# Arginines and a hydrophobic patch: a minibinder for a DUF3102 protein

An arginine on one helix of our target, a DUF3102 domain-containing protein from Staphylococcus, offers a binder a positive charge, hydrogen-bond donors and a long nonpolar stem. We approach it with a helical minibinder of 63 residues. Every structure and binding outcome here is a prediction, with no experimental measurement behind it.

Target sequence: MAGQSIFEIGRRLKHVKENDLAHGEFGKWLENIQMPYRQANRFIKVSEELQTNMTTSSQIGLNVLYEIATLPESERTIEHTTSSGETKTPDEMTVRELRELKKELKQRDEEKSQLQSQLEQAQRSESIAHKQLEKYISIHNIYRG

Starting binder: DNEDKRDKVIMAKFMKVMMKAMEKGNKKLMLRVMKAFMKFMKEEMSPDEALEELNKLMEEAEQ

Predicted complex (target, then binder):
């Protein structure tokens, strides 16, 4: 599931509160997803303030900025290749391109972690095999010696 | 309720500071304002700390 900005979450929370749940059930629903009630209210209030006080253009700019702010610091200023083949810095990307970049970076980190785990397992297996071989050699040297 | 009023003040301040930074085209300041607000929204910064930070950022936005 693609990530949601703090400006989008409030709209969805308000929708659930007002349309999808029976009266009084919102607090319990928030407990189930482990979101504190005050935090949920902050998200709802932010989305309402945006709708009231900012142009659509400014709202798009805030969403772009949020996606940039959630990138790892090392990735925010360097060039990346988008799915269309263009090479851009995050400042030059759309919200969609930024979300795709974040997804690629997460997948890269997961693949790196998996490869590190496989390397550690291979190193451990090599160490075990080495110890078994040494035991074997030691046993056979006793019989010859 | 007093916490709700404080939260509204902080959100209004965030909007003012961010709009000022956007008007000035100060991308570095815009990012700093966004990060401070994200900490507030995640409850990693108290309302008092958020107001102090936003006031400093507003002064910087006005140069």
């Amino acid at each position: 599931m693609a990530g949601q900005s703090i400006f989008e979450i409030g709209r969805r929370l308000k929708h659930v509160k007002e349309n999808d749940l029976a009266h009084g059930e919102f607090g319990k629903w928030l407990e189930n997803i482990q979101m504190p009630y005050r935090q949920a209210n902050r998200f709802i209030k932010v989305s309402e303030e945006l709708q009231t006080n900012m142009t659509t253009s400014s709202q798009i700019g805030l969403n772009v900025l949020y996606e940039i702010a959630t990138l790892p610091e090392s990735e925010r200023t360097i060039e990346h290749t988008t799915s269309s083949g263009e090479t851009k810095t995050p400042d030059e990307m759309t919200v969609r391109e930024l979300r795709e970049l974040k997804k690629e970076l997460k997948q890269r980190d997961e693949e790196k972690s998996q490869l590190q785990s496989q390397l550690e397992q291979a190193q451990r297996s090599e160490s075990i095999a080495h110890k078994q071989l040494e035991k074997y050699i030691s046993i056979h040297n006793i019989y010859r010696g | 309720d007093n916490e709700d009023k404080r939260d509204k003040v902080i959100m209004a301040k965030f909007m003012k500071v961010m709009m000022k930074a956007m008007e000035k085209g100060n991308k570095k300041l815009m990012l700093r304002v966004m990060k401070a607000f994200m900490k507030f929204m995640k409850e990693e910064m108290s309302p008092d700390e958020a107001l102090e930070e936003l006031n400093k950022l507003m002064e910087e936005a006005e140069q």

That arginine is target R42. It lies one turn from target R38, beside a hydrophobic patch that includes V46, L50, L62, L65 and Y66. The binder's first two helices lie across this site. Each design modifies the current lead, the best sequence so far, and is judged against it.

## Helix 2 and the hydrophobic patch

We begin with F37W. In binder helix 2, F37 rests against target I6, F7 and V46. Relative to the starting design, the substitution is likely detrimental to binding. No reliable pose emerges, so we can only suppose that the larger ring is hard to accommodate in this sequence. The starting design remains the current lead.

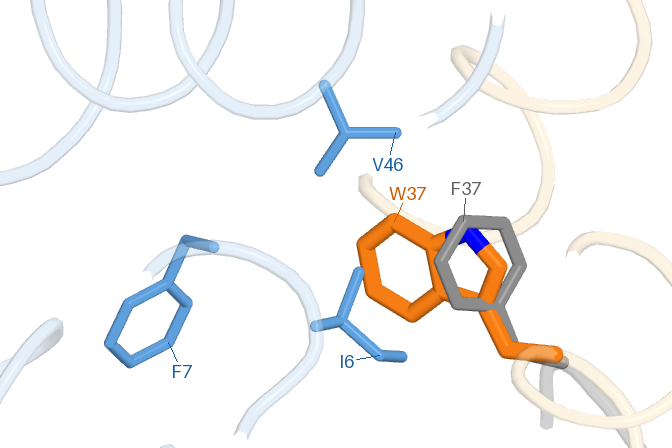
F37W beside target I6, F7 and V46, with the old side chain in gray, the new one in orange and target residues in blue. Dashes in these pictures mark polar contacts in a single prediction; some don't hold up in repeat predictions, and the text doesn't count them.

Consider M34G+E43M. Binder M34 sits among target F7, L62, L65 and Y66, while binder E43, in a loop, only grazes target P36, R38, Q39 and R42. The prediction is that the pair greatly reduces binding. The complex cannot be modelled with confidence. Glycine removes a central side chain and tends to destabilize helices, though the lost acid may matter too.

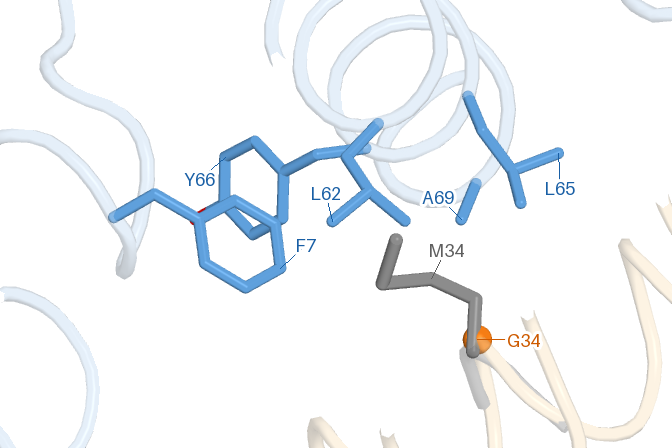
M34G overlaid on the current lead's pose, with target F7, L62, L65, Y66 and A69.

In D4Y+M30W, binder D4 of helix 1 has no lasting partner, and binder M30 of helix 2 touches target L65. Swap in both aromatics and the binder is expected to end up much weaker. Its placement becomes uncertain. Tryptophan may crowd target L65, but we cannot separate its effect from the tyrosine's.

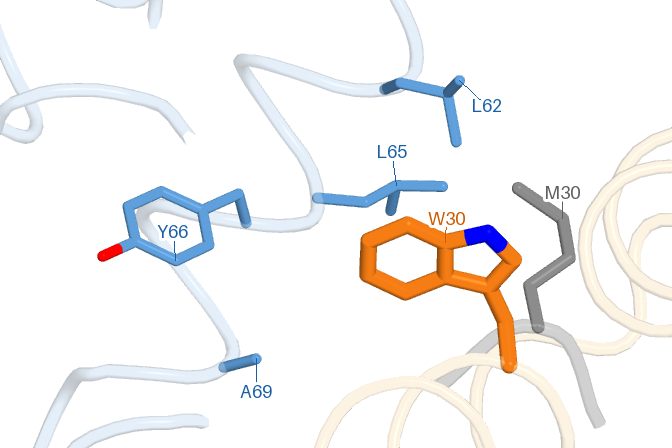
M30W near target L62, L65, Y66 and A69.

Now take K35I+F37W. Binder K35 lies close to the like charge of target R76, and binder F37 contacts target I6, F7 and V46. This pair is likely beneficial for binding, and it becomes the current lead. Binder I35 lies against target A69 and R76, while W37 retains target V46. Since F37W alone does worse than the start, the difference belongs to K35I, which plausibly replaces repulsion with nonpolar packing. Whether tryptophan helps alongside it is unresolved.

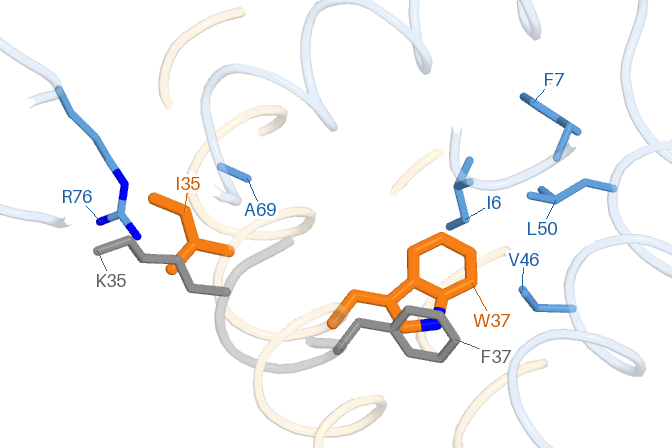
K35I+F37W with target I6, F7, V46, L50, A69 and R76.

M38A+M41Q+K42R alters the end of helix 2. Binder M38 touches target I6 and Y66, binder M41 covers target R42, F43 and V46, and binder K42 has a backbone hydrogen bond with target Q39. The computed verdict is sharply reduced binding, without a dependable pose. Shortening one methionine and making the other polar probably gives up too much hydrophobic contact, although no single substitution can be blamed.

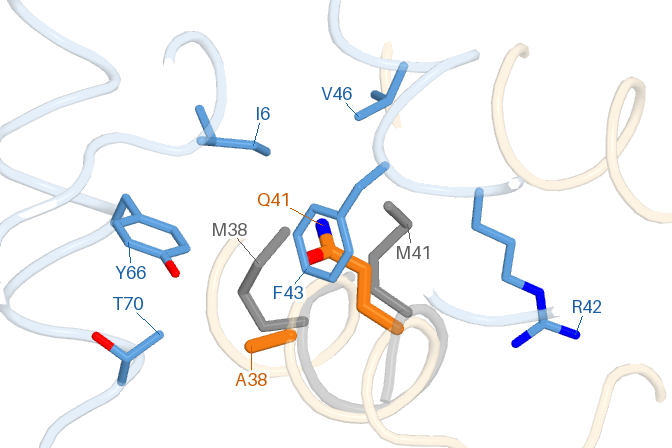
M38A and M41Q overlaid on the current lead's pose, with target I6, R42, F43, V46, Y66 and T70.

## Helix 1 along the arginine-bearing helix

E3R+M11Y changes two positions in helix 1. Binder E3 forms a salt bridge with target R38, and binder M11 leans on target R42 and K45. With these substitutions, the binder is predicted to be far weaker, and it has no well-defined placement. Arginine at position 3 would face a like charge, and tyrosine may fit poorly among the long basic side chains.

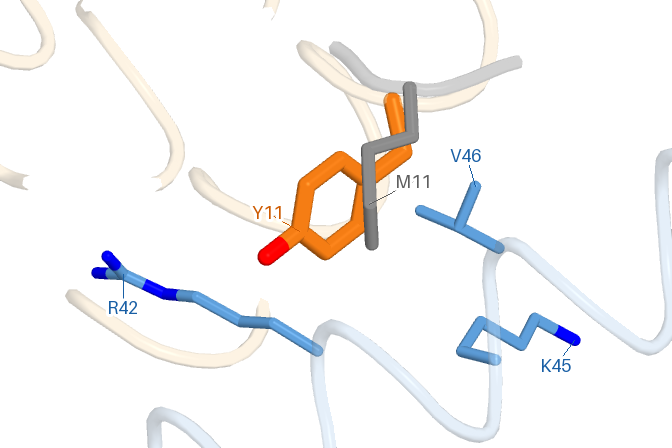
M11Y beside target R42, K45 and V46.

M11D+M30A replaces the binder methionine against target R42 and K45 and the one against target L65. The design is likely to favor binding and takes over as the current lead. Binder D11 forms a salt bridge with target R42 and touches V46, while binder A30 still reaches target L65. Binder D4 also pairs with target R38. Charge complementarity is an attractive explanation, but the alanine may share the credit.

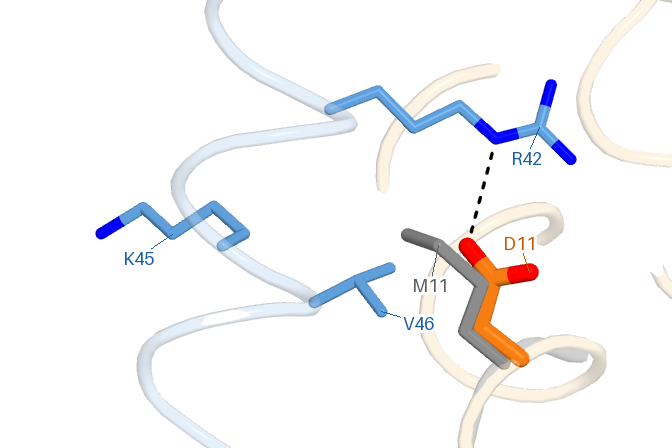
M11D beside target R42, K45 and V46.

One turn along, we look at M15I. Binder M15 spans target E49, L50 and N53. The predicted effect is reduced binding, so the lead keeps its methionine. Isoleucine holds target E49 and L50 but loses N53. Its shorter reach may be a cost in this setting, without being one in every sequence.

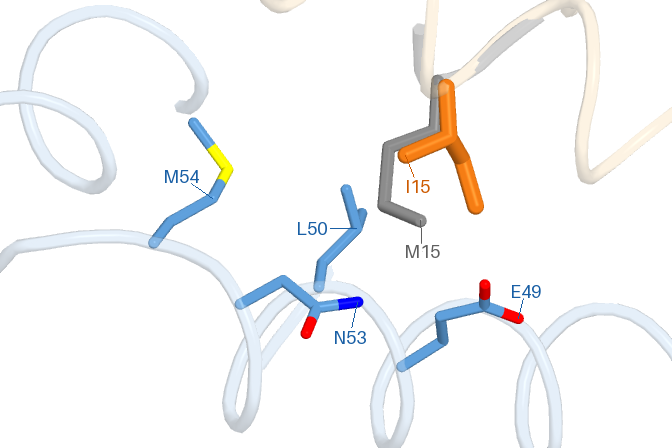
M15I with target E49, L50, N53 and M54.

## In and around helix 2

V33T concerns a helix 2 residue that has no persistent contact with the target. Make this substitution and the modelled binder ends up much weaker. Threonine gains no partner, while binder M34 and W37 lose target F7 and binder M15 loses target N53. The effect is presumably indirect: a hydroxyl in place of a methyl group may disturb how the binder's own helices pack.

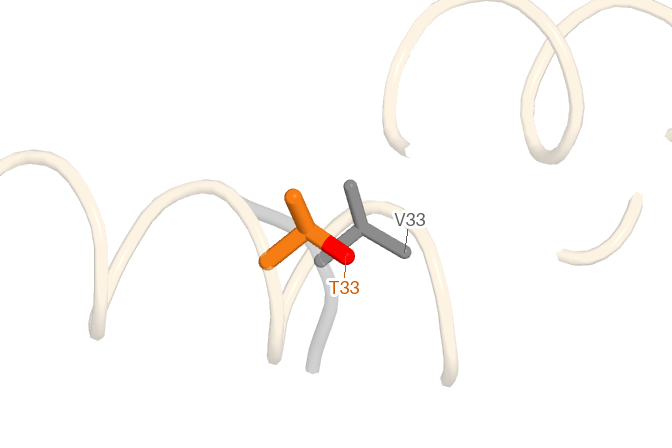
V33T, with no target residue close enough to be drawn.

A30M+I35K restores two starting residues. In the current lead, binder A30 touches target L65 and binder I35 touches target A69. The reversal is likely very detrimental to binding, and no trustworthy pose results. Lysine would renew the repulsion from target R76, consistent with what K35I shows. The longer side chain at position 30 may also contribute.

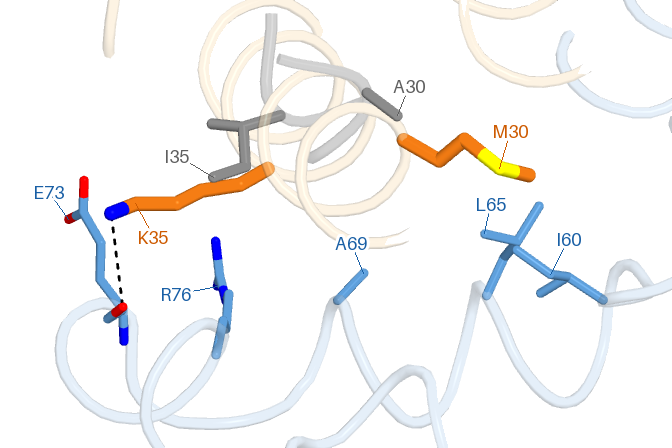
A30M+I35K with target I60, L65, A69, E73 and R76.

Next is E23K+M38V. Binder E23, in helix 1, has no regular target partner, while binder M38 contacts target Y66 and A69. The pair is predicted to leave binding about the same, and neither substitution is kept. Binder K23 finds no partner either, and V38 retains target Y66. Binder M34 gains target A69 and binder I35 gains target R76, but binder M34, W37 and M41 lose target F7. A neutral total can conceal opposing effects.

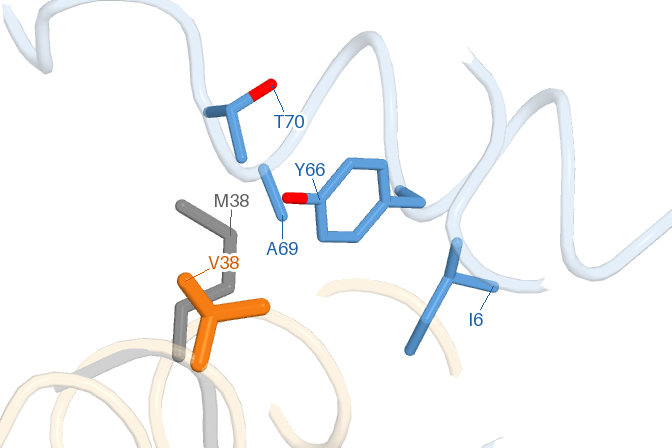
M38V with target I6, Y66, A69 and T70.

M19K+L31D acts on both helices. Binder M19 lies against target N53 and M54, and binder L31 against target I68 and A69. Introduce these charges and we expect a far weaker binder. The model cannot settle on a pose. Burying a charge without a partner is costly because it must shed water, and either substitution could incur that penalty.

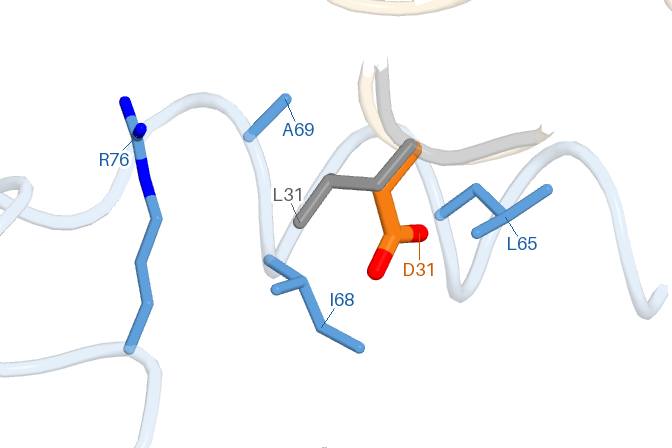
L31D overlaid on the current lead's pose, with target L65, I68, A69 and R76.

M38V on its own shortens the binder side chain that meets target Y66 and A69. It is likely beneficial for binding and gives us a new current lead. Valine keeps target Y66, while binder M34 picks up target A69, I35 reaches target R76 and M41 reaches target R42. A compact hydrophobic residue may let its neighbors settle closer. The comparison with E23K+M38V implies that E23K cancels the benefit, although position 23 has no contact to explain why.

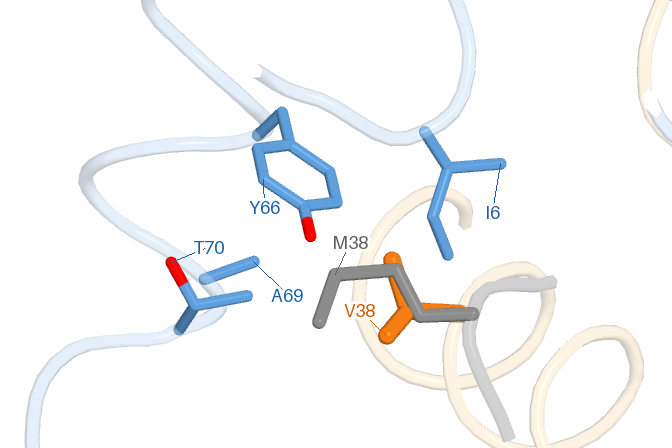
M38V on its own, near target I6, Y66, A69 and T70.

## The surroundings of target R38 and R42

E43R reverses the charge of a binder loop residue that now forms a salt bridge with target R38. The calculation points to greatly reduced binding. The new arginine sits near target R42, and the backbone hydrogen bond between binder F40 and that residue disappears. Attraction has apparently become repulsion, so the glutamate stays.

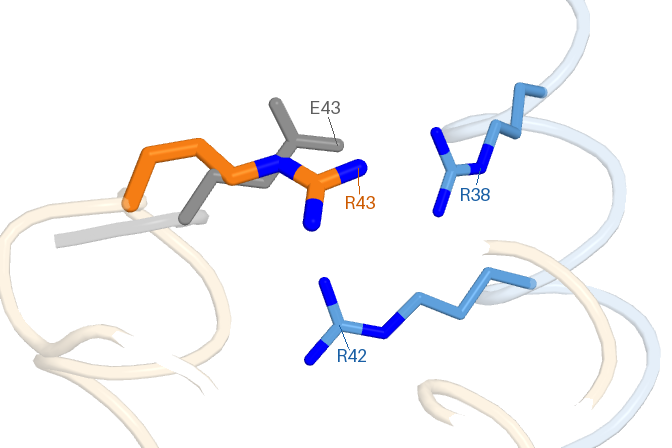
E43R near target R38 and R42.

With E3Y, we replace a binder glutamate that only brushes target R38 in the current lead. Put tyrosine here and the binder is predicted to be weaker. The ring lies on target R42 and binder D7 gains a salt bridge to that arginine, but binder D4 loses its bridge to target R38. The added packing seems not to repay the loss of negative charge.

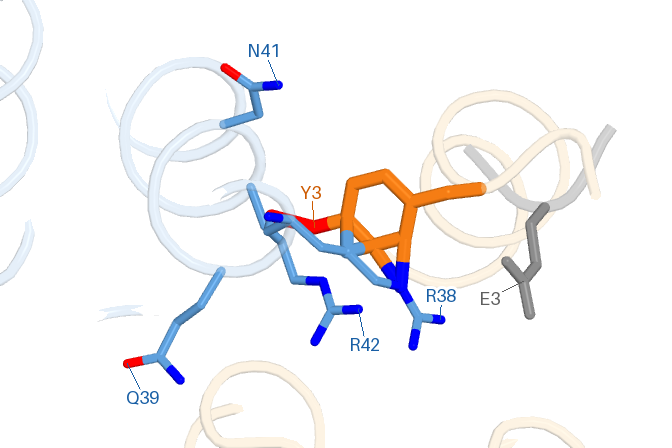
E3Y with target R38, Q39, N41 and R42.

D11K changes the binder aspartate that pairs with target R42 and touches V46. It is likely highly detrimental to binding, leaving no credible pose. Lysine both removes the salt bridge and brings a positive charge toward the arginine. This single substitution supports a preference for an acid at position 11, without showing how much of the gain from M11D+M30A is due to it.

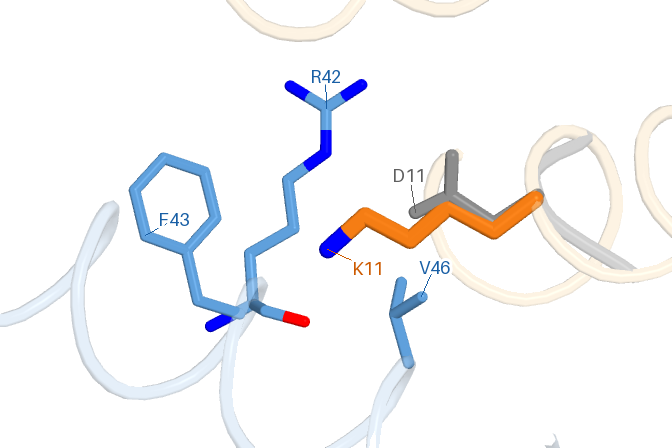
D11K overlaid on the current lead's pose, with target R42, F43 and V46.

## The target surface from R38 to M54

In M19Y+F40N+K42V, binder M19 starts against target N53 and M54, and binder K42 against target I6. Binder F40 rests on target R42 and hydrogen-bonds to it through the backbone. The prediction is a large reduction in binding. Binder Y19 has no stable contact and V42 only skims target Q39, whereas N40 makes a hydrogen bond to target R42. Lost packing at binder positions 19 and 42 is a plausible cause, but the three effects are entangled.

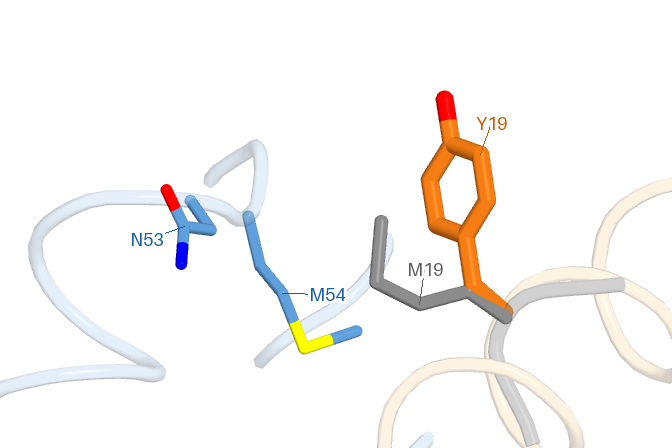
M19Y near target N53 and M54.

D7E+M15V lengthens the binder acid paired with target R38 and shortens the binder residue on target E49 and L50. Swap in both and the binder is expected to be much weaker. Binder E7 preserves the salt bridge, but V15 loses target L50 and the pose shifts. Binder D4 loses target R38, M22 loses target M54, and F40 loses its backbone bond to target R42. Valine may be too short, or the longer acid may displace the helix.

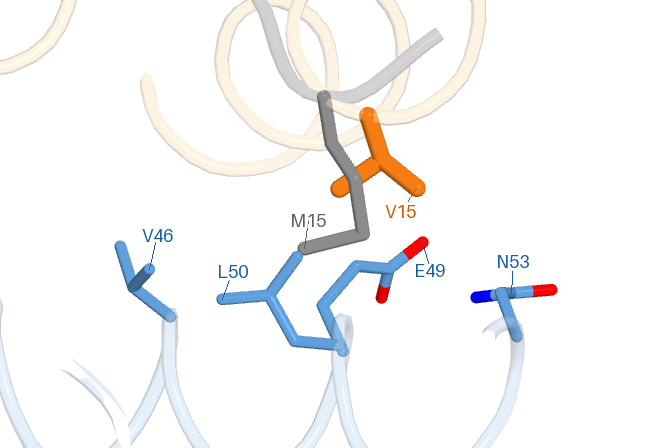
M15V with target V46, E49, L50 and N53.

Consider M15I+F40N+A50M. Binder M15 contacts target E49 and L50, binder F40 packs and hydrogen-bonds against target R42, and binder A50, in helix 3, has no consistent target contact. Together the substitutions are likely beneficial for binding, and all three are kept. Binder I15 adds target V46 to its partners, N40 hydrogen-bonds to target R42, and binder D7 gains a salt bridge to the same arginine. Binder M50 still makes no regular contact.

Exchanging a ring for an amide may leave more room for polar partners around target R42. Yet M15I and F40N each also appear in a design that fares worse than its lead, so the credit goes to this combination in this background.

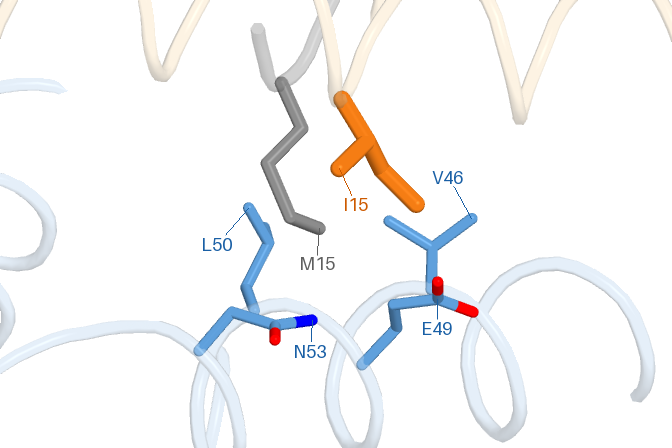
M15I with target V46, E49, L50 and N53.

## What the site asks of a binder

The best design overall carries M11D+M15I+M30A+K35I+F37W+M38V+F40N+A50M. It has a confidently modelled interface and is predicted to bind far better than the starting sequence.

Final binder: DNEDKRDKVIDAKFIKVMMKAMEKGNKKLALRVMIAWVKNMKEEMSPDEMLEELNKLMEEAEQ

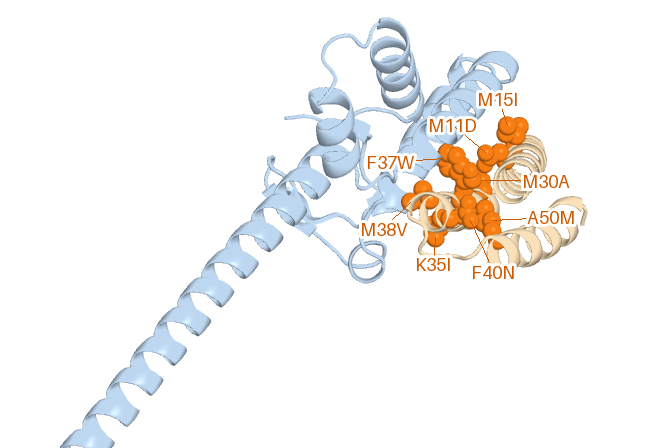
The whole final complex, with the target in pale blue, the binder in pale orange and side chains that differ from the start as orange spheres.

Around target R38 and R42, the predictions favor acids and hydrogen-bond acceptors. Binder E3 pairs with target R38, D11 with R42 and D7 with both, while binder N40 adds a hydrogen bond. An acid is also preferred over arginine at binder position 43.

Over the neighboring patch, they favor nonpolar side chains of suitable size. Binder F14, I15, W37 and M41 cover target F43, V46 and L50. Binder M18, L31 and M34 cover the region of target L62 to A69, with M19 and M22 at the edge near target N53 and M54. Compact branched residues suit binder position 35, beside target A69 and R76, and position 38, beside target Y66. The modelled leads also retain a small residue at binder position 30 and a hydrophobic one at 33, although the latter makes no steady contact.

The predictions argue against positive charges facing the target's arginines, especially at binder positions 11, 35 and 43. More tentatively, since the evidence comes from combined substitutions, they disfavor charges at binder positions 19 and 31, a bulky ring at 30, and giving up the hydrophobic side chains at 34 and 41.